The target is a GntR family transcriptional regulator, a member of a large family of bacterial DNA-binding proteins; the stretch modelled here may be only one domain of it. The binder is a nanobody of 125 residues. No laboratory measurement backs anything below: the structures and the verdicts on binding are all computed.

Target: MDPQWDDSVPIYRQLRDRVVAMILEGVLKEGDPLPSVRSVAADFRLNPLTVLKGYQQLVDEQLVEKRRGRGMFVSPGARNALMKDERQRFLEDEWPRISATIQRLGLSQEELQRAAAAAQPQAAWPSATVKGAGSEGESEGEDDERSN

Starting nanobody: DVQLVESGGGSVQAGGSLRLSCAASGKTSSIAGMGWFRQAPGKEREGVAAGLFMYDRTYYADSVKGRFTVSLDNAENTVYLQMNSLKPEDTALYYCAAATLAALLLGFSEDYFYWGQGTQVTVSS

Residues are numbered sequentially along each chain, not by an antibody scheme.

The starting design leans on the target with CDR2, CDR3 and a little framework. In CDR2, R57 forms a salt bridge with the target's D32, while Y55 rests on L28, D32 and P33 and hydrogen-bonds to the backbone of P33. The target's W125 is a broad landing spot, touched by the binder's F37, A50, L104 and F113. CDR3 covers the rest: A102 and L106 meet the target's F44, L101 and L105 touch P35, and Y112 reaches the N-terminal residues M1, D2 and P3. This design is the first baseline.

## Mutant 1: A102Q and L106N

Two CDR3 swaps, A102Q and L106N, replace small or greasy side chains with polar ones. The modelled interaction gets much stronger, and this mutant becomes the baseline. A102 had only rested on the target's V40 and F44. Q102 still touches F44, and now its side chain hydrogen-bonds to the backbone of D43 while its own backbone bonds to D43 as well. L106 sat against R18 and F44; N106 hydrogen-bonds to R18. The likely reason is that polar side chains can satisfy polar groups that alanine and leucine cannot. The pose also shifts, and the two swaps aren't separated.

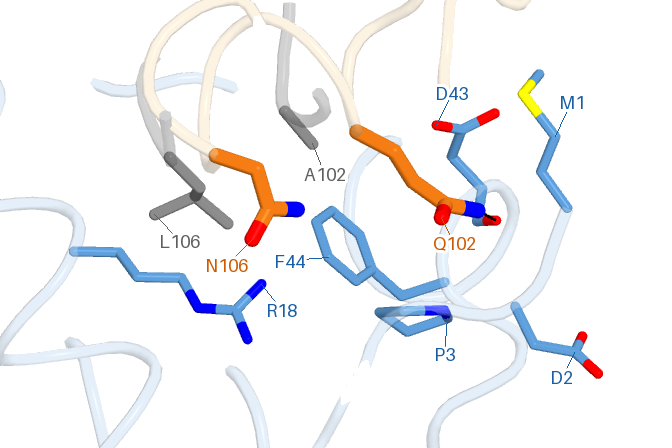
A102Q and L106N with the target's R18, D43, F44 and N-terminal residues in blue, the old side chains in gray and the new ones in orange. These views use one predicted model apiece and draw its polar contacts as dashes; the text counts only contacts that most of the models share.

## Mutant 2: Y55I, R57M and Q102K

This mutant combines Y55I and R57M in CDR2 with Q102K in CDR3. Computed binding drops sharply, so the baseline stays. Before the swaps, Y55 covers L28, D32 and P33 and bonds to the backbone of P33, R57 pairs with D32 and bonds to the backbone of V27, and Q102 holds D43. Afterwards the model finds no placement it can trust, so there are no new contacts to compare. One plausible factor is charge: methionine cannot form the salt bridge that arginine makes with D32. Which swap does the most harm is unknown.

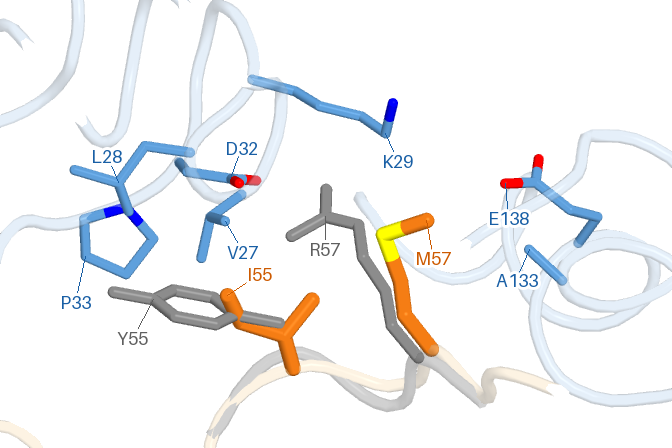
Y55I and R57M, laid onto the earlier design's pose, near the target's V27, K29, D32 and P33.

## Mutant 3: G35N, Q102N and Y112M

G35N changes CDR1, while Q102N and Y112M change CDR3. The result is a much weaker modelled interaction, and the baseline is kept. G35 only grazes the target's W125, and Y112 has light contact with D2 and Q4. Q102 is the busiest of the three, with its hydrogen bonds to D43 and its contact with F44. The mutant's pose is too uncertain to read contacts from. Asparagine is polar like glutamine but shorter, so it may fail to reach the same partners; that is an inference, and the other two swaps could matter as much.

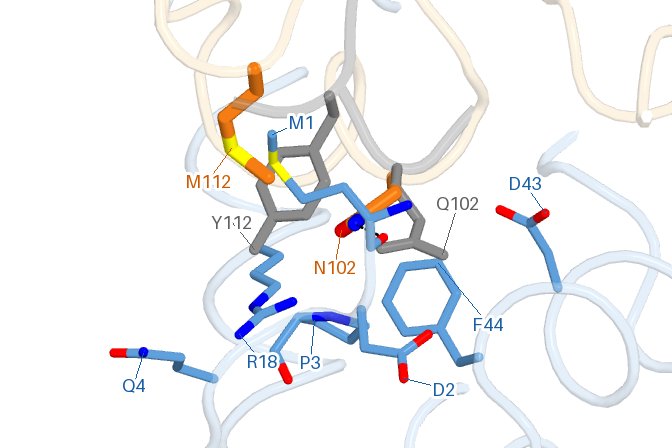
Q102N and Y112M beside the target's M1, D2, P3, Q4, R18, D43 and F44.

## Mutant 4: T58H, Y59F and F113V

Here T58H and Y59F alter CDR2, and F113V alters the end of CDR3. Computed binding goes down, and the baseline holds. T58 had no steady partner, and H58 merely grazes E140. Y59 touched P126 and S127; F59 keeps only P126. F113 lay against W125, and V113 has no steady contact at all. The lost aromatic contact with W125 is a reasonable suspect, since valine is smaller and not aromatic. Still, the three swaps came together, and a nearby contact between the binder's E110 and the target's A124 disappears too.

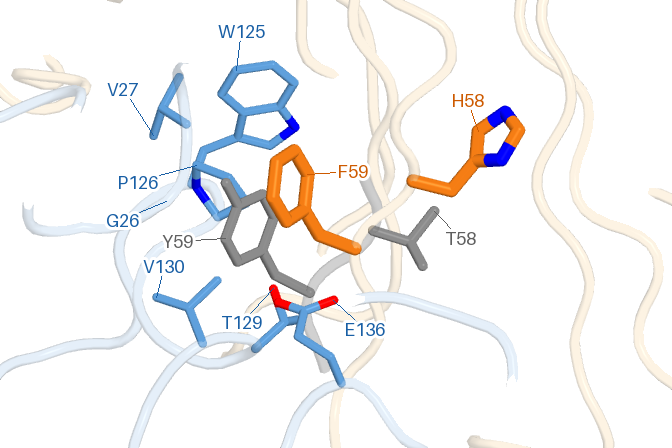
T58H and Y59F near the target's W125, P126, T129 and E136.

## Mutant 5: L52I, L105F and D111E

The swaps are L52I in CDR2 plus L105F and D111E in CDR3. The modelled interaction gets stronger, and the baseline moves to this mutant. Position 52 changes little: L52 grazes V27 and W125, I52 only V27. Position 111 touches nothing steadily before or after. The visible change is at 105, where leucine rested on M22, V40 and F44, and phenylalanine covers those plus R18, V19 and P35. A larger aromatic side chain probably buries more of this mostly greasy patch. The contacts point to L105F, though no mutant tests it alone.

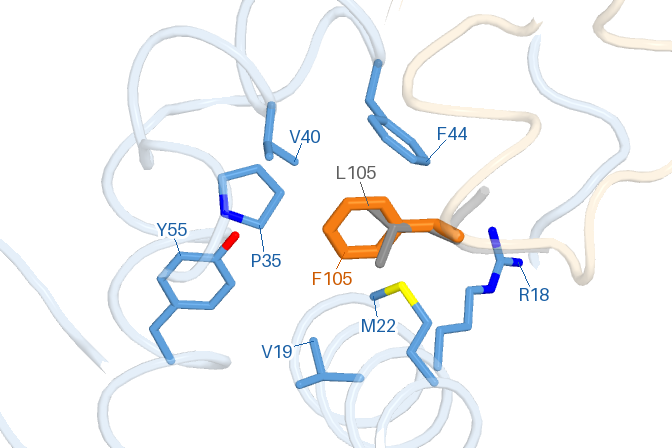
L105F against the target's R18, V19, M22, P35, V40 and F44.

## Mutant 6: Q102L and N106Q

Both swaps, Q102L and N106Q, fall in CDR3. Computed binding falls, leaving the baseline in place. Q102 had been bonding to Q4 and D43 while touching F44. L102 keeps F44 and adds M1 and P3, but every hydrogen bond goes. At 106, asparagine bonded to Q4 and R18, whereas glutamine just brushes R18. The mutant gains some contacts elsewhere, including Y112 on M1, so the count of neighbors isn't the issue. The likelier cost is polarity: leucine's side chain has no way to replace a hydrogen bond.

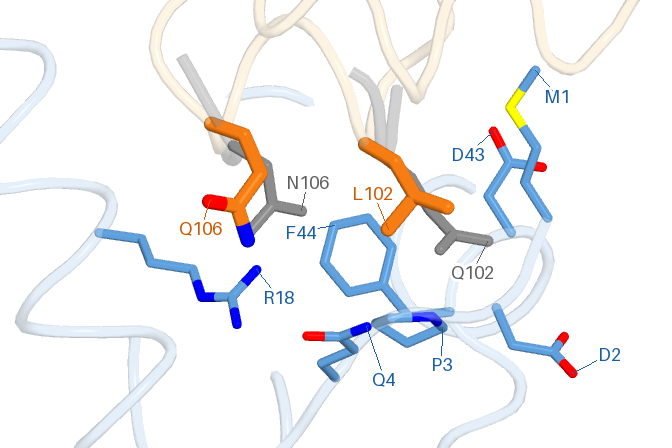
Q102L and N106Q beside the target's P3, Q4, R18, D43 and F44.

## Mutant 7: Q102A and N106Q

This mutant pairs Q102A with N106Q, again in CDR3. It has a weaker modelled interaction than the baseline, which stays. A102 loses the bonds to Q4 and D43 and retains only light contact with M1, P3 and F44. Q106 also fades to a light touch on P3 and R18. The pose shifts, and F105 gains a backbone hydrogen bond to R18 but leaves V19. The short alanine side chain cannot hydrogen-bond, which probably contributes to the loss at 102.

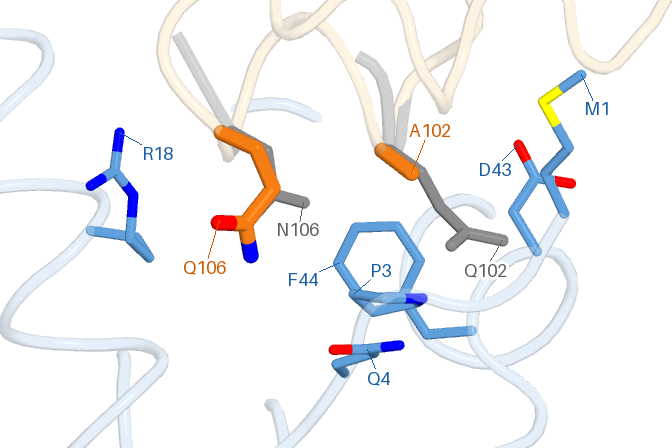
Q102A and N106Q beside the target's M1, P3, Q4, R18, D43 and F44.

## Mutant 8: G33S and L104Q

G33S sits in CDR1 and L104Q in CDR3. Computed binding goes down by a wide margin, and the baseline is unchanged. G33 only skims the target's W125, while L104 rests firmly on M22, a greasy residue on a helix. No dependable pose emerges for the mutant, so the new contacts are unknown. Glutamine's polar end is probably a poor match for M22, but the added side chain at 33 could be a problem as well.

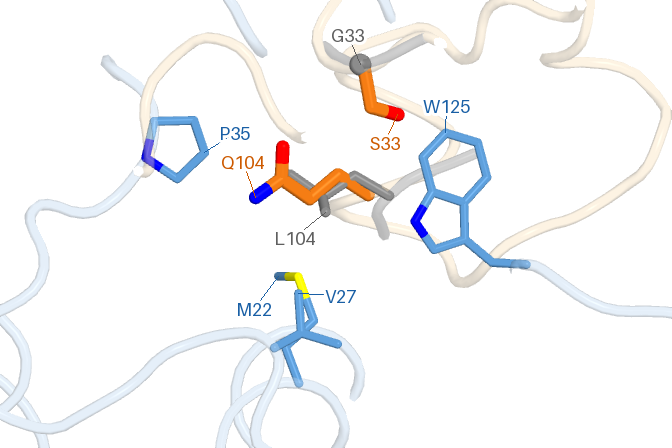
L104Q and G33S, laid onto the earlier design's pose, near the target's M22, V27, P35 and W125.

## Mutant 9: F108Y and Y112N

F108Y and Y112N are both CDR3 swaps. The modelled interaction becomes much weaker, so the baseline remains. Y108 does not lose ground on paper: it keeps W125 and adds V27. N112, by contrast, has no steady contact, where Y112 had rested on Q4. Losing a large aromatic side chain at 112 is the more visible cost. Even so, one lost contact seems a thin explanation for so large a drop.

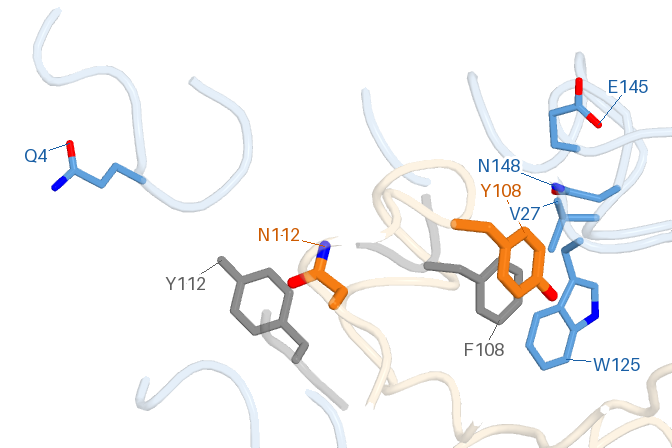
F108Y and Y112N near the target's Q4, V27 and W125.

## Mutant 10: Y59F and L104S

The pair here is Y59F in CDR2 and L104S in CDR3. Computed binding falls steeply, and the baseline survives. Y59 touches W125 and P126, and L104 rests on M22. The mutant yields no pose worth trusting. Serine is small and polar, so it probably gives up the greasy contact that leucine has with M22. Y59F also appeared in mutant 4, in different company and with a milder predicted loss, but that doesn't isolate either swap.

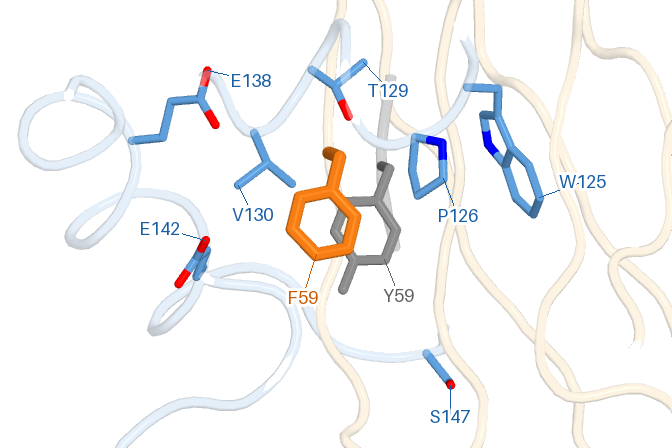
Y59F near the target's W125, P126, T129 and V130.

## Mutant 11: Q102S and A103S

Two neighbors in CDR3 change, Q102S and A103S. The modelled interaction is much weaker, and the baseline carries on. Oddly, S102 looks well connected: its backbone still bonds to D43, its side chain bonds to D43 and to the backbone of M1, and it still touches F44. What it loses is the bond to Q4 and the side-chain bond to the backbone of D43. Position 103 contacts nothing steadily in either version. The pose shifts, but these contacts do not explain the size of the drop.

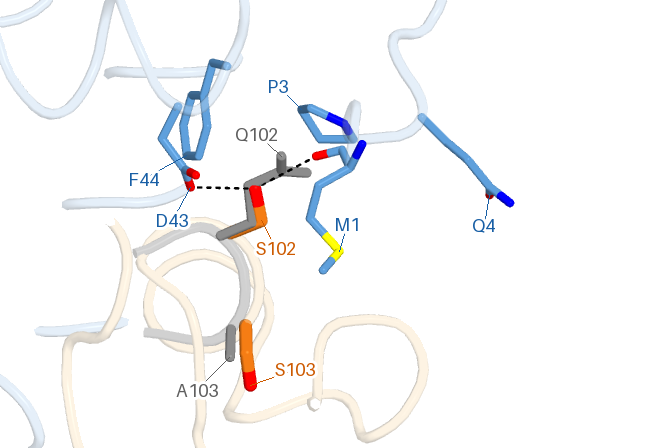
Q102S and A103S beside the target's M1, P3, Q4, D43 and F44.

## Mutant 12: G33K and L104S

G33K places a lysine in CDR1, and L104S changes CDR3. Predicted binding is far lower, so the baseline stands. As before, G33 only brushes W125 and L104 rests on M22, and the model cannot place the mutant reliably. Trading leucine for small, polar serine again removes a greasy partner for M22, a likely part of the loss. The long, charged lysine replacing glycine may add to it.

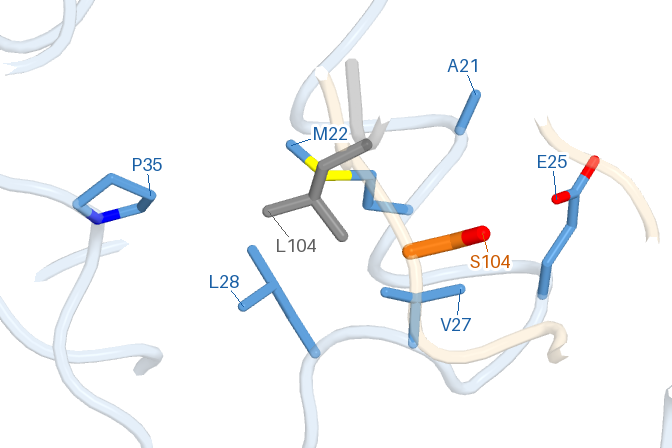
L104S, laid onto the earlier design's pose, near the target's M22, E25, V27 and P35.

## Mutant 13: I52L, Q102R and F108G

I52L is in CDR2, with Q102R and F108G in CDR3. The modelled interaction gets weaker, and the baseline is retained. R102 keeps both hydrogen bonds to D43 and its contact with F44, losing only the bond to Q4. L52 gives up a light touch on V27. The clearest loss is at 108, where phenylalanine rested on W125 and glycine, having no side chain, makes no steady contact. That probably hurts, though the pose also shifts and the swaps were not separated.

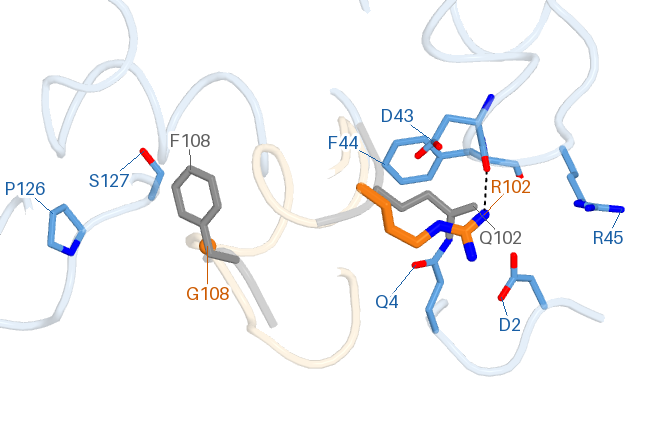
Q102R and F108G near the target's Q4, D43, F44 and P126.

## Mutant 14: R57K and F113I

This one joins R57K in CDR2 to F113I in CDR3. Computed binding goes down a long way, and the baseline is kept. K57 holds on to the salt bridge with D32 but loses the hydrogen bond to the backbone of V27, the contact with K29 and a second salt bridge to D144. I113 still rests on W125. So positive charge alone does not appear to be enough at 57, perhaps because lysine has fewer hydrogen-bonding groups than arginine. The non-aromatic I113 may contribute too.

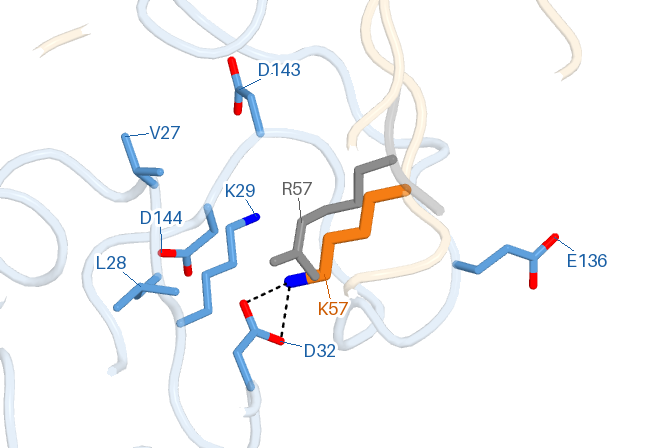
R57K beside the target's V27, K29, D32 and D144.

## Mutant 15: Q102A and F108G

Both swaps, Q102A and F108G, shorten side chains in CDR3. The outcome is a weaker modelled interaction, with no change of baseline. A102 touches P3 and F44 but loses the bonds to Q4 and D43. G108 is reduced to a faint contact with A124 and W125, where F108 had rested on W125. The pose moves, with L101 gaining F44 and losing S39. Lost side-chain bulk at both positions is a fair inference, but it can't be divided between them.

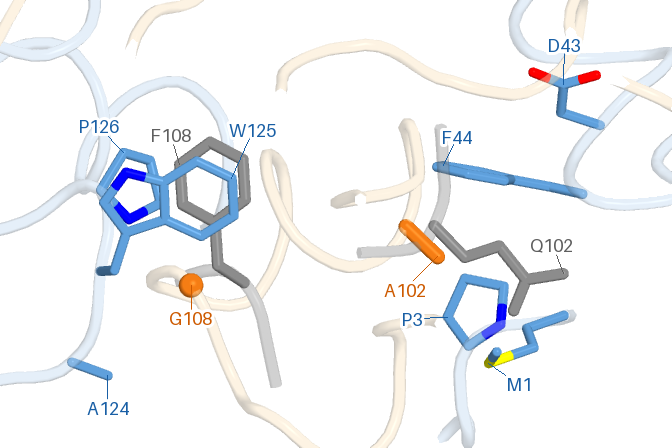
Q102A and F108G near the target's P3, D43, F44 and W125.

## Mutant 16: Y59G and N106W

Y59G strips a CDR2 side chain, and N106W enlarges one in CDR3. Computed binding goes up, and this mutant becomes the baseline. G59 only grazes P126, S127 and A128, where Y59 rested on W125 and P126. N106 had bonded to Q4 and R18; W106 gives up those bonds but spreads over P3, W5, R18 and F44. Its large aromatic surface probably more than pays for the lost polar contacts. Y112 also gains M1, while Q102 loses its backbone bond to D43. The contacts favor N106W as the source, but it was not tested without Y59G.

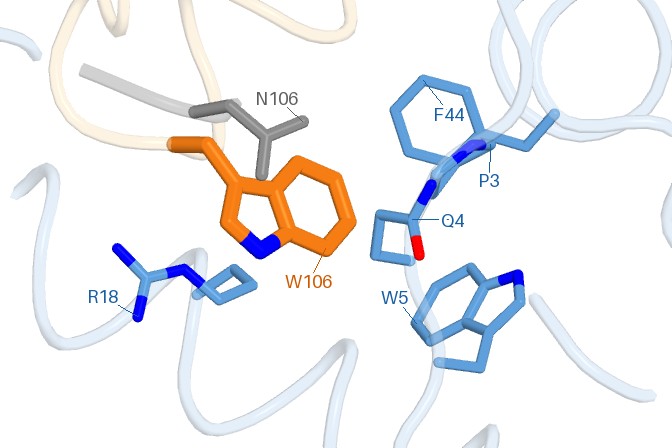
N106W against the target's P3, Q4, W5, R18 and F44.

## Mutant 17: L104S and F105L

L104S and F105L are adjacent CDR3 swaps. The modelled interaction weakens greatly, and the baseline is untouched. In the baseline, L104 rests on M22 and V27, while F105 spans L15, R18, M22, P35, V40 and F44 and its backbone bonds to R18. The mutant has no pose firm enough to interpret. Both swaps shrink the greasy surface offered to the target's helices, which probably explains part of the loss.

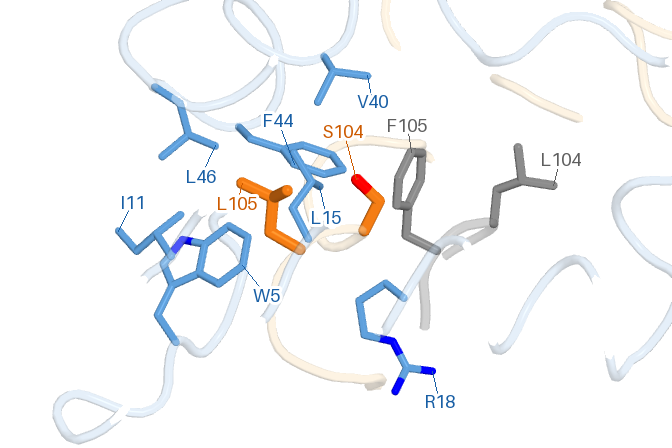
F105L and L104S, laid onto the earlier design's pose, near the target's L15, R18, V40 and F44.

## Mutant 18: G35R, Y112S and Y114F

G35R alters CDR1, and Y112S and Y114F alter CDR3. Computed binding declines sharply, so the baseline does not change. R35 only grazes A124 and W125. S112 barely reaches M1, where Y112 had rested on M1 and P3, and F114 loses M1. The pose shifts, and F37 loses W125, F105 loses R18 and F108 loses V27. A long, charged arginine in place of glycine could well disturb this region, but the shares of the three swaps are unknown.

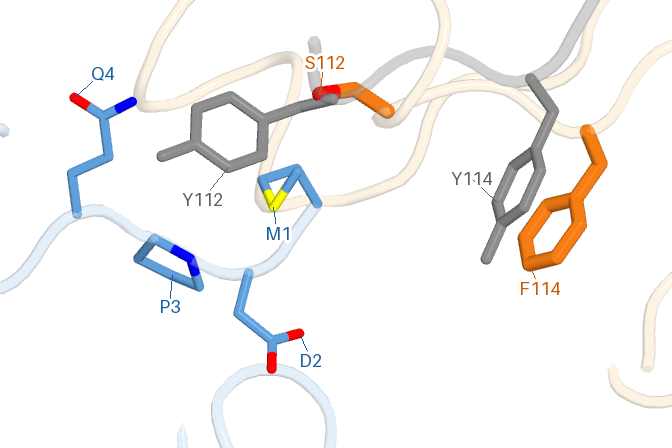
Y112S and Y114F near the target's M1, D2, P3 and Q4.

## The best design

The best design overall is mutant 16. It carries L52I, Y59G, A102Q, L105F, L106W and D111E relative to the start, and its predicted binding is far stronger.

Final nanobody: DVQLVESGGGSVQAGGSLRLSCAASGKTSSIAGMGWFRQAPGKEREGVAAGIFMYDRTGYADSVKGRFTVSLDNAENTVYLQMNSLKPEDTALYYCAAATLQALFWGFSEEYFYWGQGTQVTVSS

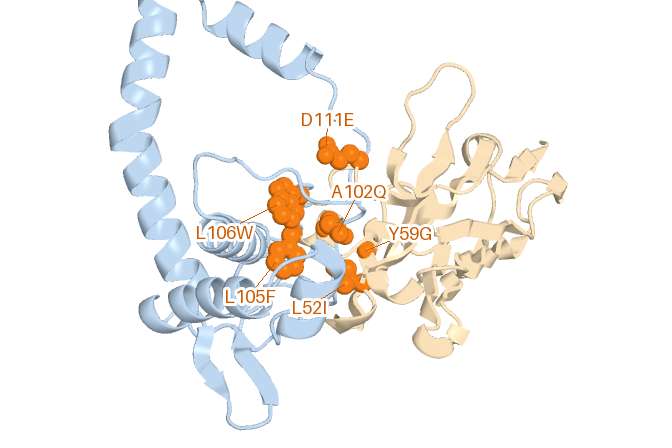
The whole final complex, with the target in pale blue, the binder in pale orange and the side chains that differ from the start as orange spheres.

## What this target wants from a binder

Every mutant here combined at least two swaps, so these lessons are what the predictions favor, not proven single effects.

The core is greasy. The predictions favor phenylalanine at 105, over M22, P35, V40 and F44, and leucine at 104, on M22 and V27. All four mutants that put a polar residue at 104 fall far behind. At 106, tryptophan appears in the best design; asparagine served earlier, and glutamine did not help.

Around that core, a few polar contacts seem to matter. Glutamine at 102 is favored for its bonds near D43, and every replacement tried there coincides with a loss, even those that keep some bonds. Arginine at 57 faces D32; methionine and lysine both appear in much weaker mutants.

Aromatic side chains suit the edges: F113 and F108 on W125, Y112 on M1 and P3, and Y55 on P33. Replacing any of them accompanies a loss, though F108Y kept its contacts. Position 59 is more forgiving, since glycine there is part of the best design.

What to avoid, on this evidence, is polar side chains at 104, small ones at 108 and 112, and any side chain added at G33 or G35, where all four attempts land in much weaker mutants.